Antibody variants against a bacterial DUF503 protein

The target is a bacterial DUF503 domain-containing protein, or possibly one domain of it. Its binding site is a mostly helical surface beside a strand, where charged and nonpolar side chains mingle.

Target sequence: MAARVGLMTVELYIGGCRSLKEKRQVLHSLMTRLRNEFNLAIAEVDHHDKHQRACLAIACVGNRTEHVNRMLDIVLERLAVETRISLIESQIELL

The binder is an antibody Fv with this starting sequence: VH: EVTLKESGPALVKPTQTLTLTCTFSGFSLSTNGGGVGWIRQPPGKALEWLANIYYNDKKYYNPSLKNRLTISKDTSKNQVVLTMTNMDPVDTATYYCARLYLSIILVWGQGTMVTVSS VL: DIQMTQSPSSLSASVGDRVTITCLASEDIYILLAWYQQKPGKAPKLLIYAASKLESGVPSRFSGSGSGTDYTLTISSLQPEDFATYYCQQKSEGVFTFGGGTKVEIK

All structures and binding outcomes here are computed predictions, and none comes from an experiment. Numbering is sequential along each chain. Antibody residues are marked heavy or light, and unmarked residues belong to the target. Each variant is built on and compared with the working design, meaning the best so far.

The first variant, heavy Y101D, replaces a CDR-H3 tyrosine that rests on target A80. Predicted affinity falls steeply, and the complex cannot be modelled with confidence. A short, charged aspartate is probably a poor substitute for a ring covering a nonpolar methyl group.

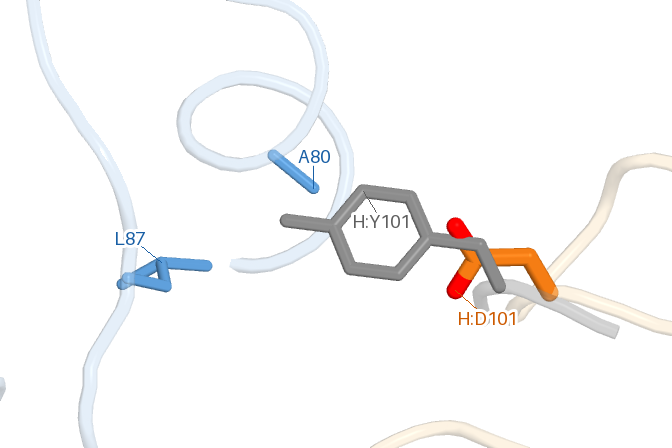
Heavy Y101D is shown with the old side chain in gray, the new one in orange, and target A80 and L87 in blue. The close-ups each come from a single predicted structure, whose polar contacts are dashed; the text counts only contacts that most of the models share.

Heavy Y101T removes the same ring from A80, together with light L32I, which alters a CDR-L1 leucine lying against I74, E77 and R78. The pair is computed to be strongly unfavorable and yields no reliable pose. Loss of the ring may again matter, but this variant cannot separate the edits.

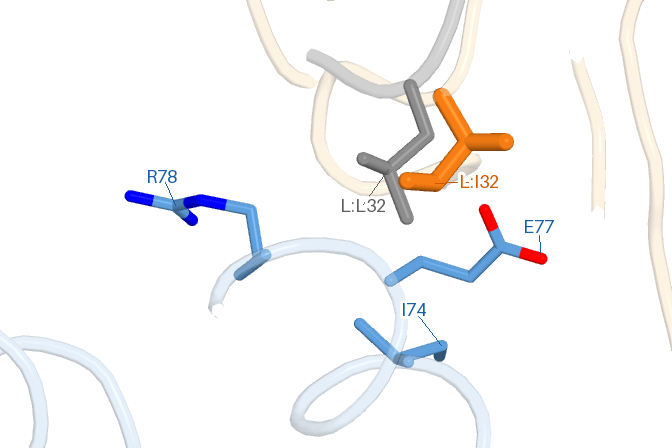
Light L32I appears by target I74, E77 and R78, with the variant laid onto the earlier design's pose.

Heavy S103Y and light Y30L change a CDR-H3 serine that hydrogen-bonds to E77 through both backbone and side chain, and a CDR-L1 tyrosine touching F38 and I74. The variant greatly underperforms in silico, and its placement is uncertain. Crowding at E77 and reduced nonpolar cover are both plausible causes.

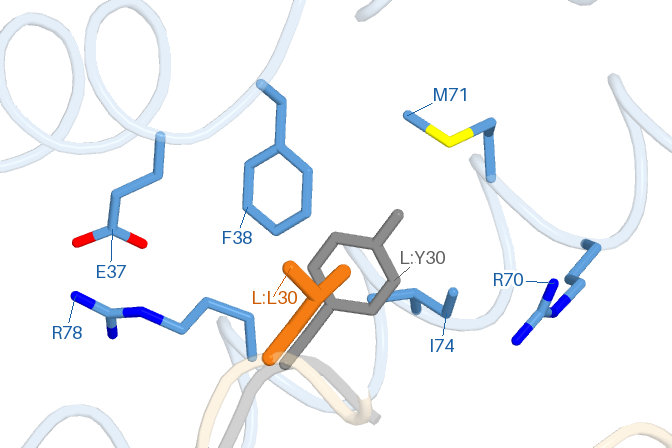
Light Y30L is shown among target E37, F38, R70, M71, I74 and R78.

Light E27N and light E93L replace two glutamates: the first, in CDR-L1, forms a salt bridge with R70, while the second, in CDR-L3, only grazes it. Predicted affinity rises sharply, and both edits enter the working design. Light N27 has no lasting target contact, whereas light L93 settles against E66, N69 and R70. Leucine may suit the hydrocarbon portions of these polar helix residues, although neither edit can be credited alone.

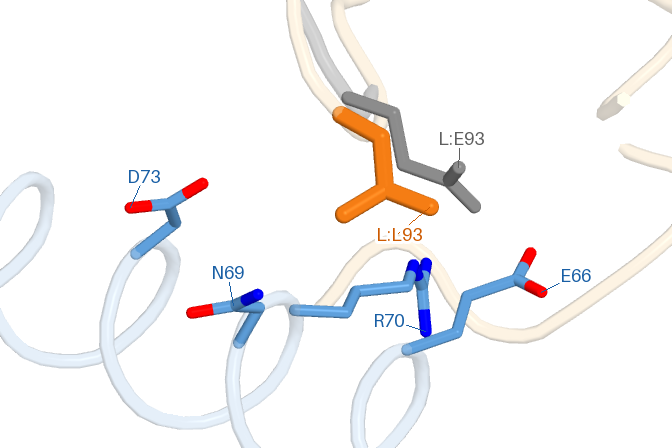
Light E93L is shown with target E66, N69, R70 and D73.

Light D28W alters a CDR-L1 aspartate whose backbone hydrogen-bonds to R70. The edit is computed to be highly unfavorable. The tryptophan merely brushes R70, and light L93 loses touch with N69, suggesting that the bulky ring disturbs nearby packing and offers little in return.

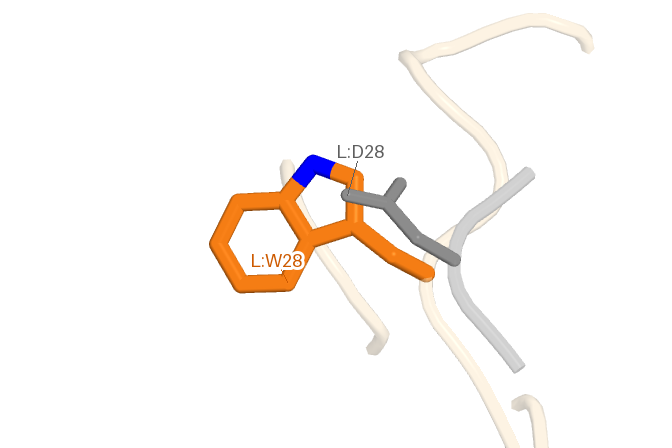
Light D28W is shown with no target residue near enough to draw.

Heavy N32D puts a charge on a CDR-H1 residue that, in the working design, lies against I88 of the target strand. Predicted affinity falls a long way. The aspartate keeps no stable contact, perhaps because a charge is harder to strip of water beside isoleucine than a neutral amide is.

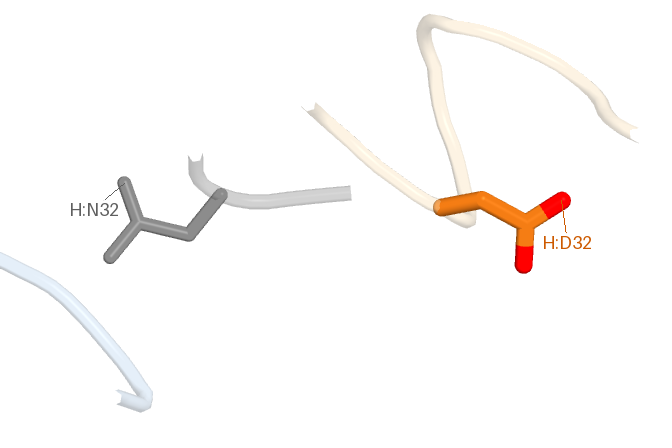
Heavy N32D is shown with the old binder laid onto the new pose and no target residue in drawing range.

Light L93R exchanges the leucine on E66, N69 and R70 for arginine. This variant underperforms in silico by a wide margin. The new positive charge lies near R70 and the pose shifts, so repulsion probably compounds the loss of leucine packing.

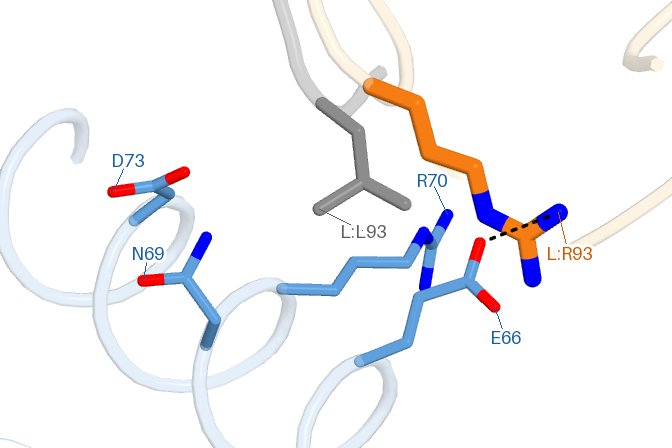
Light L93R is shown beside target E66, N69, R70 and D73.

Light S92D changes the neighboring CDR-L3 serine, which hydrogen-bonds to R70. The edit is computed to be favorable and joins the working design. Aspartate forms a salt bridge with R70, and light K91 gains packing against E77, its salt-bridge partner from the start. The added charge pairing appears to outweigh the loss of the backbone bond from light D28 to R70.

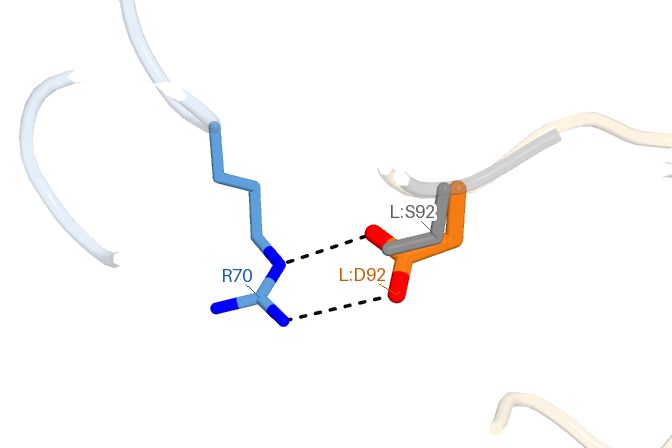
Light S92D is shown with target R70.

Light K53R and light L93G replace a CDR-L2 lysine that touches V81 and hydrogen-bonds to T83, and the leucine covering E66, N69 and R70. Predicted affinity falls. The arginine bonds to the backbone of V81, while the glycine makes no persistent contact. Lost leucine packing is a likely cause, though the lysine edit may contribute.

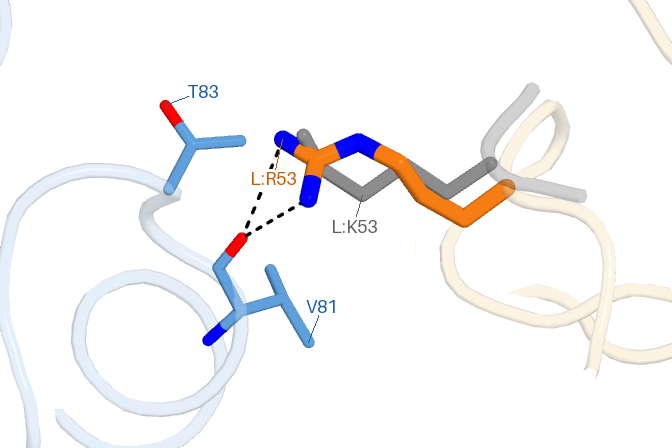
Light K53R is shown near target V81 and T83.

Light G94N adds a side chain at a CDR-L3 position with no regular target contact. It is computed to be very unfavorable. The asparagine does not engage the target either. Elsewhere, light D28 and light D92 gain contacts with R70, and light K53 loses its bond to T83. These changes do not explain so large an effect; the loop may need glycine's backbone freedom.

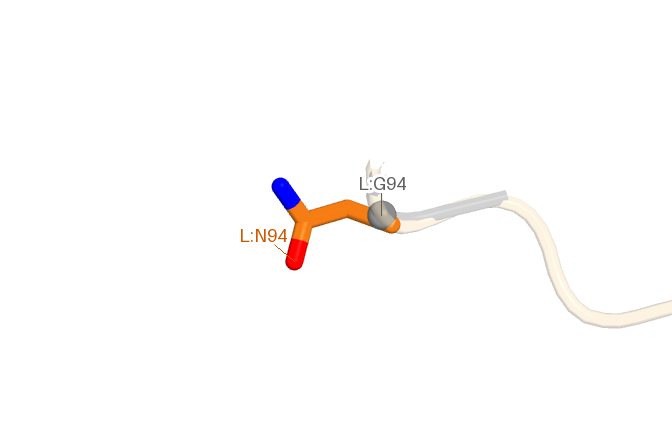
Light G94N is shown with no target residue close enough to include.

Light L32I, now alone, reshapes the leucine against I74, E77 and R78. Predicted affinity is essentially unchanged, and the working design keeps leucine. Isoleucine holds I74 and E77 but not R78, which gains a bond to the backbone of light Y30. The light K53 bond to T83 and light K91 packing against E77 both lapse. A similar-sized aliphatic group seems acceptable, which points to heavy Y101T as the liability in the earlier pair, albeit in a different background.

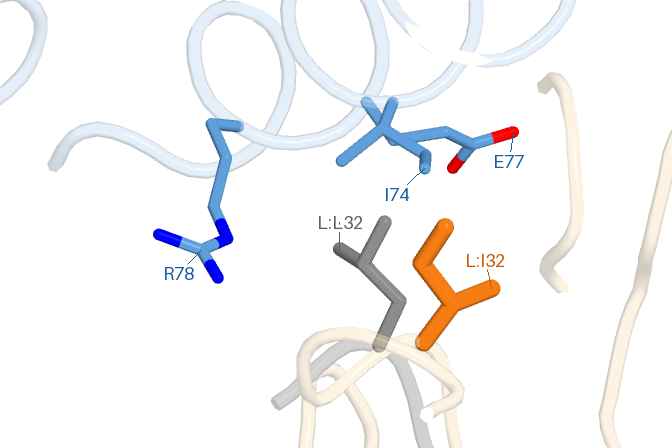
Light L32I is shown against target I74, E77 and R78.

Heavy L102V and heavy S103N alter two CDR-H3 residues at E77, where the leucine supplies packing and the serine hydrogen bonds. The variant underperforms severely in silico, with no dependable pose. Shortening one side chain and lengthening the other may spoil the fit around the glutamate, but their separate effects are unknown.

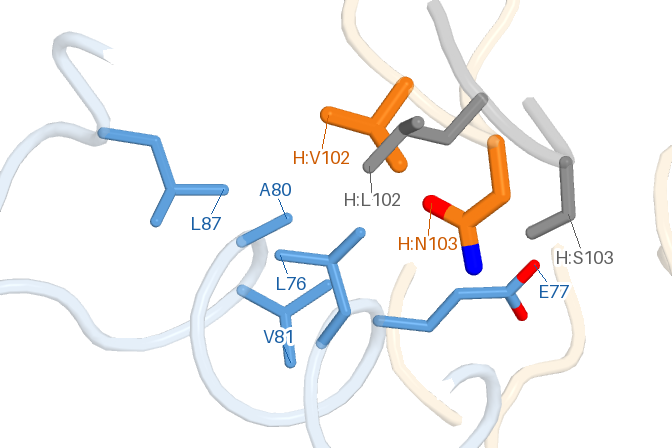
Heavy L102V and heavy S103N are shown with target L76, E77, A80, V81 and L87.

Heavy G33F replaces a CDR-H1 glycine that has no consistent contact with the target. The variant outperforms the working design in silico and takes its place. The ring lies across L76 of the helix and L87, I88, E89 and S90 of the strand, and heavy N32 gains a hydrogen bond to the I88 backbone. Phenylalanine probably buries nonpolar surface that glycine cannot reach.

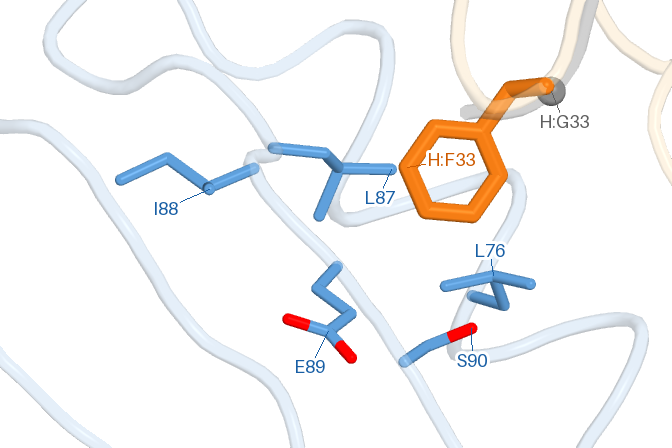
Heavy G33F is shown with target L76, L87, I88, E89 and S90.

Heavy F33L and light L32E change that ring between helix and strand, along with the leucine on I74, E77 and R78. Predicted affinity falls drastically, and no trustworthy pose emerges. A glutamate beside nonpolar I74 and acidic E77 is a plausible culprit, although the smaller heavy-chain residue may also cost packing.

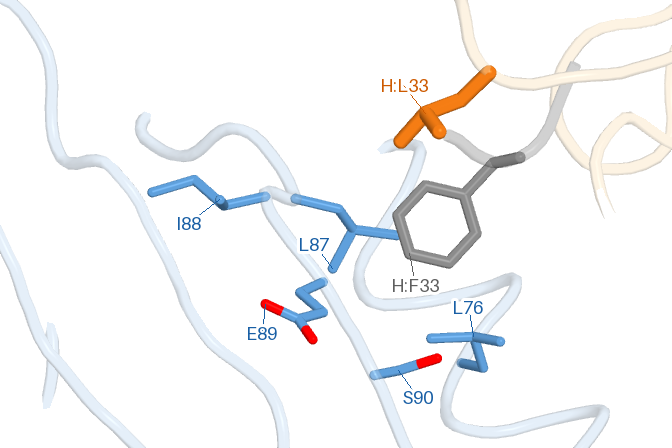
Heavy F33L appears by target L76 and L87 through S90, with the variant laid onto the earlier design's pose.

Light L32Y puts an aromatic ring in place of the same leucine on I74, E77 and R78. The edit is computed to be strongly unfavorable. Tyrosine retains I74 and E77 but gives up R78, while light Y30 leaves F38, heavy F33 leaves S90, and heavy N32 loses its bond to I88. Heavy Y55 gains contacts with E89 and S90, as does heavy L102 with L76. The ring seems too large to fit without rearranging the interface.

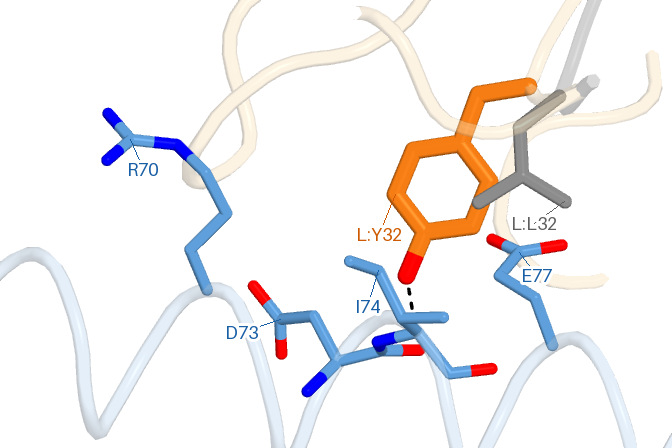
Light L32Y appears by target R70, D73, I74 and E77, with the old binder laid onto the new pose.

The best design overall carries heavy G33F with light E27N, S92D and E93L. It far outperforms the starting antibody in silico, and its interface is modelled with confidence.

Its sequence is: VH: EVTLKESGPALVKPTQTLTLTCTFSGFSLSTNFGGVGWIRQPPGKALEWLANIYYNDKKYYNPSLKNRLTISKDTSKNQVVLTMTNMDPVDTATYYCARLYLSIILVWGQGTMVTVSS VL: DIQMTQSPSSLSASVGDRVTITCLASNDIYILLAWYQQKPGKAPKLLIYAASKLESGVPSRFSGSGSGTDYTLTISSLQPEDFATYYCQQKDLGVFTFGGGTKVEIK

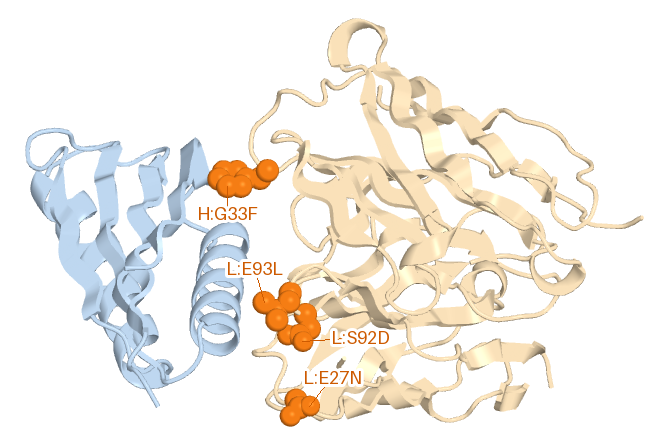
The whole final complex has the target in pale blue, the binder in pale orange, and side chains that differ from the start as orange spheres.

The predictions favor a binder that surrounds target E77 with hydrogen bonds from heavy S103, a positive charge from light K91 and packing from heavy L102. Near R70, they favor an acid at light 92 and leucine at light 93. Aromatic rings suit heavy 101, over A80, and heavy 33, between helix and strand, with a neutral amide at heavy 32. Light 32 calls for a medium aliphatic side chain, either leucine or isoleucine. Light Y30 covers F38, M71 and I74, light I31 meets R78, and light Y49, A50 and K53 gather around V81, though none of these is tested alone.

The predictions disfavor acids at heavy 32 and heavy 101, a positive charge facing R70, and bulky rings at light 28 or light 32. They also favor keeping glycine at light 94, even though it makes no lasting contact with the target.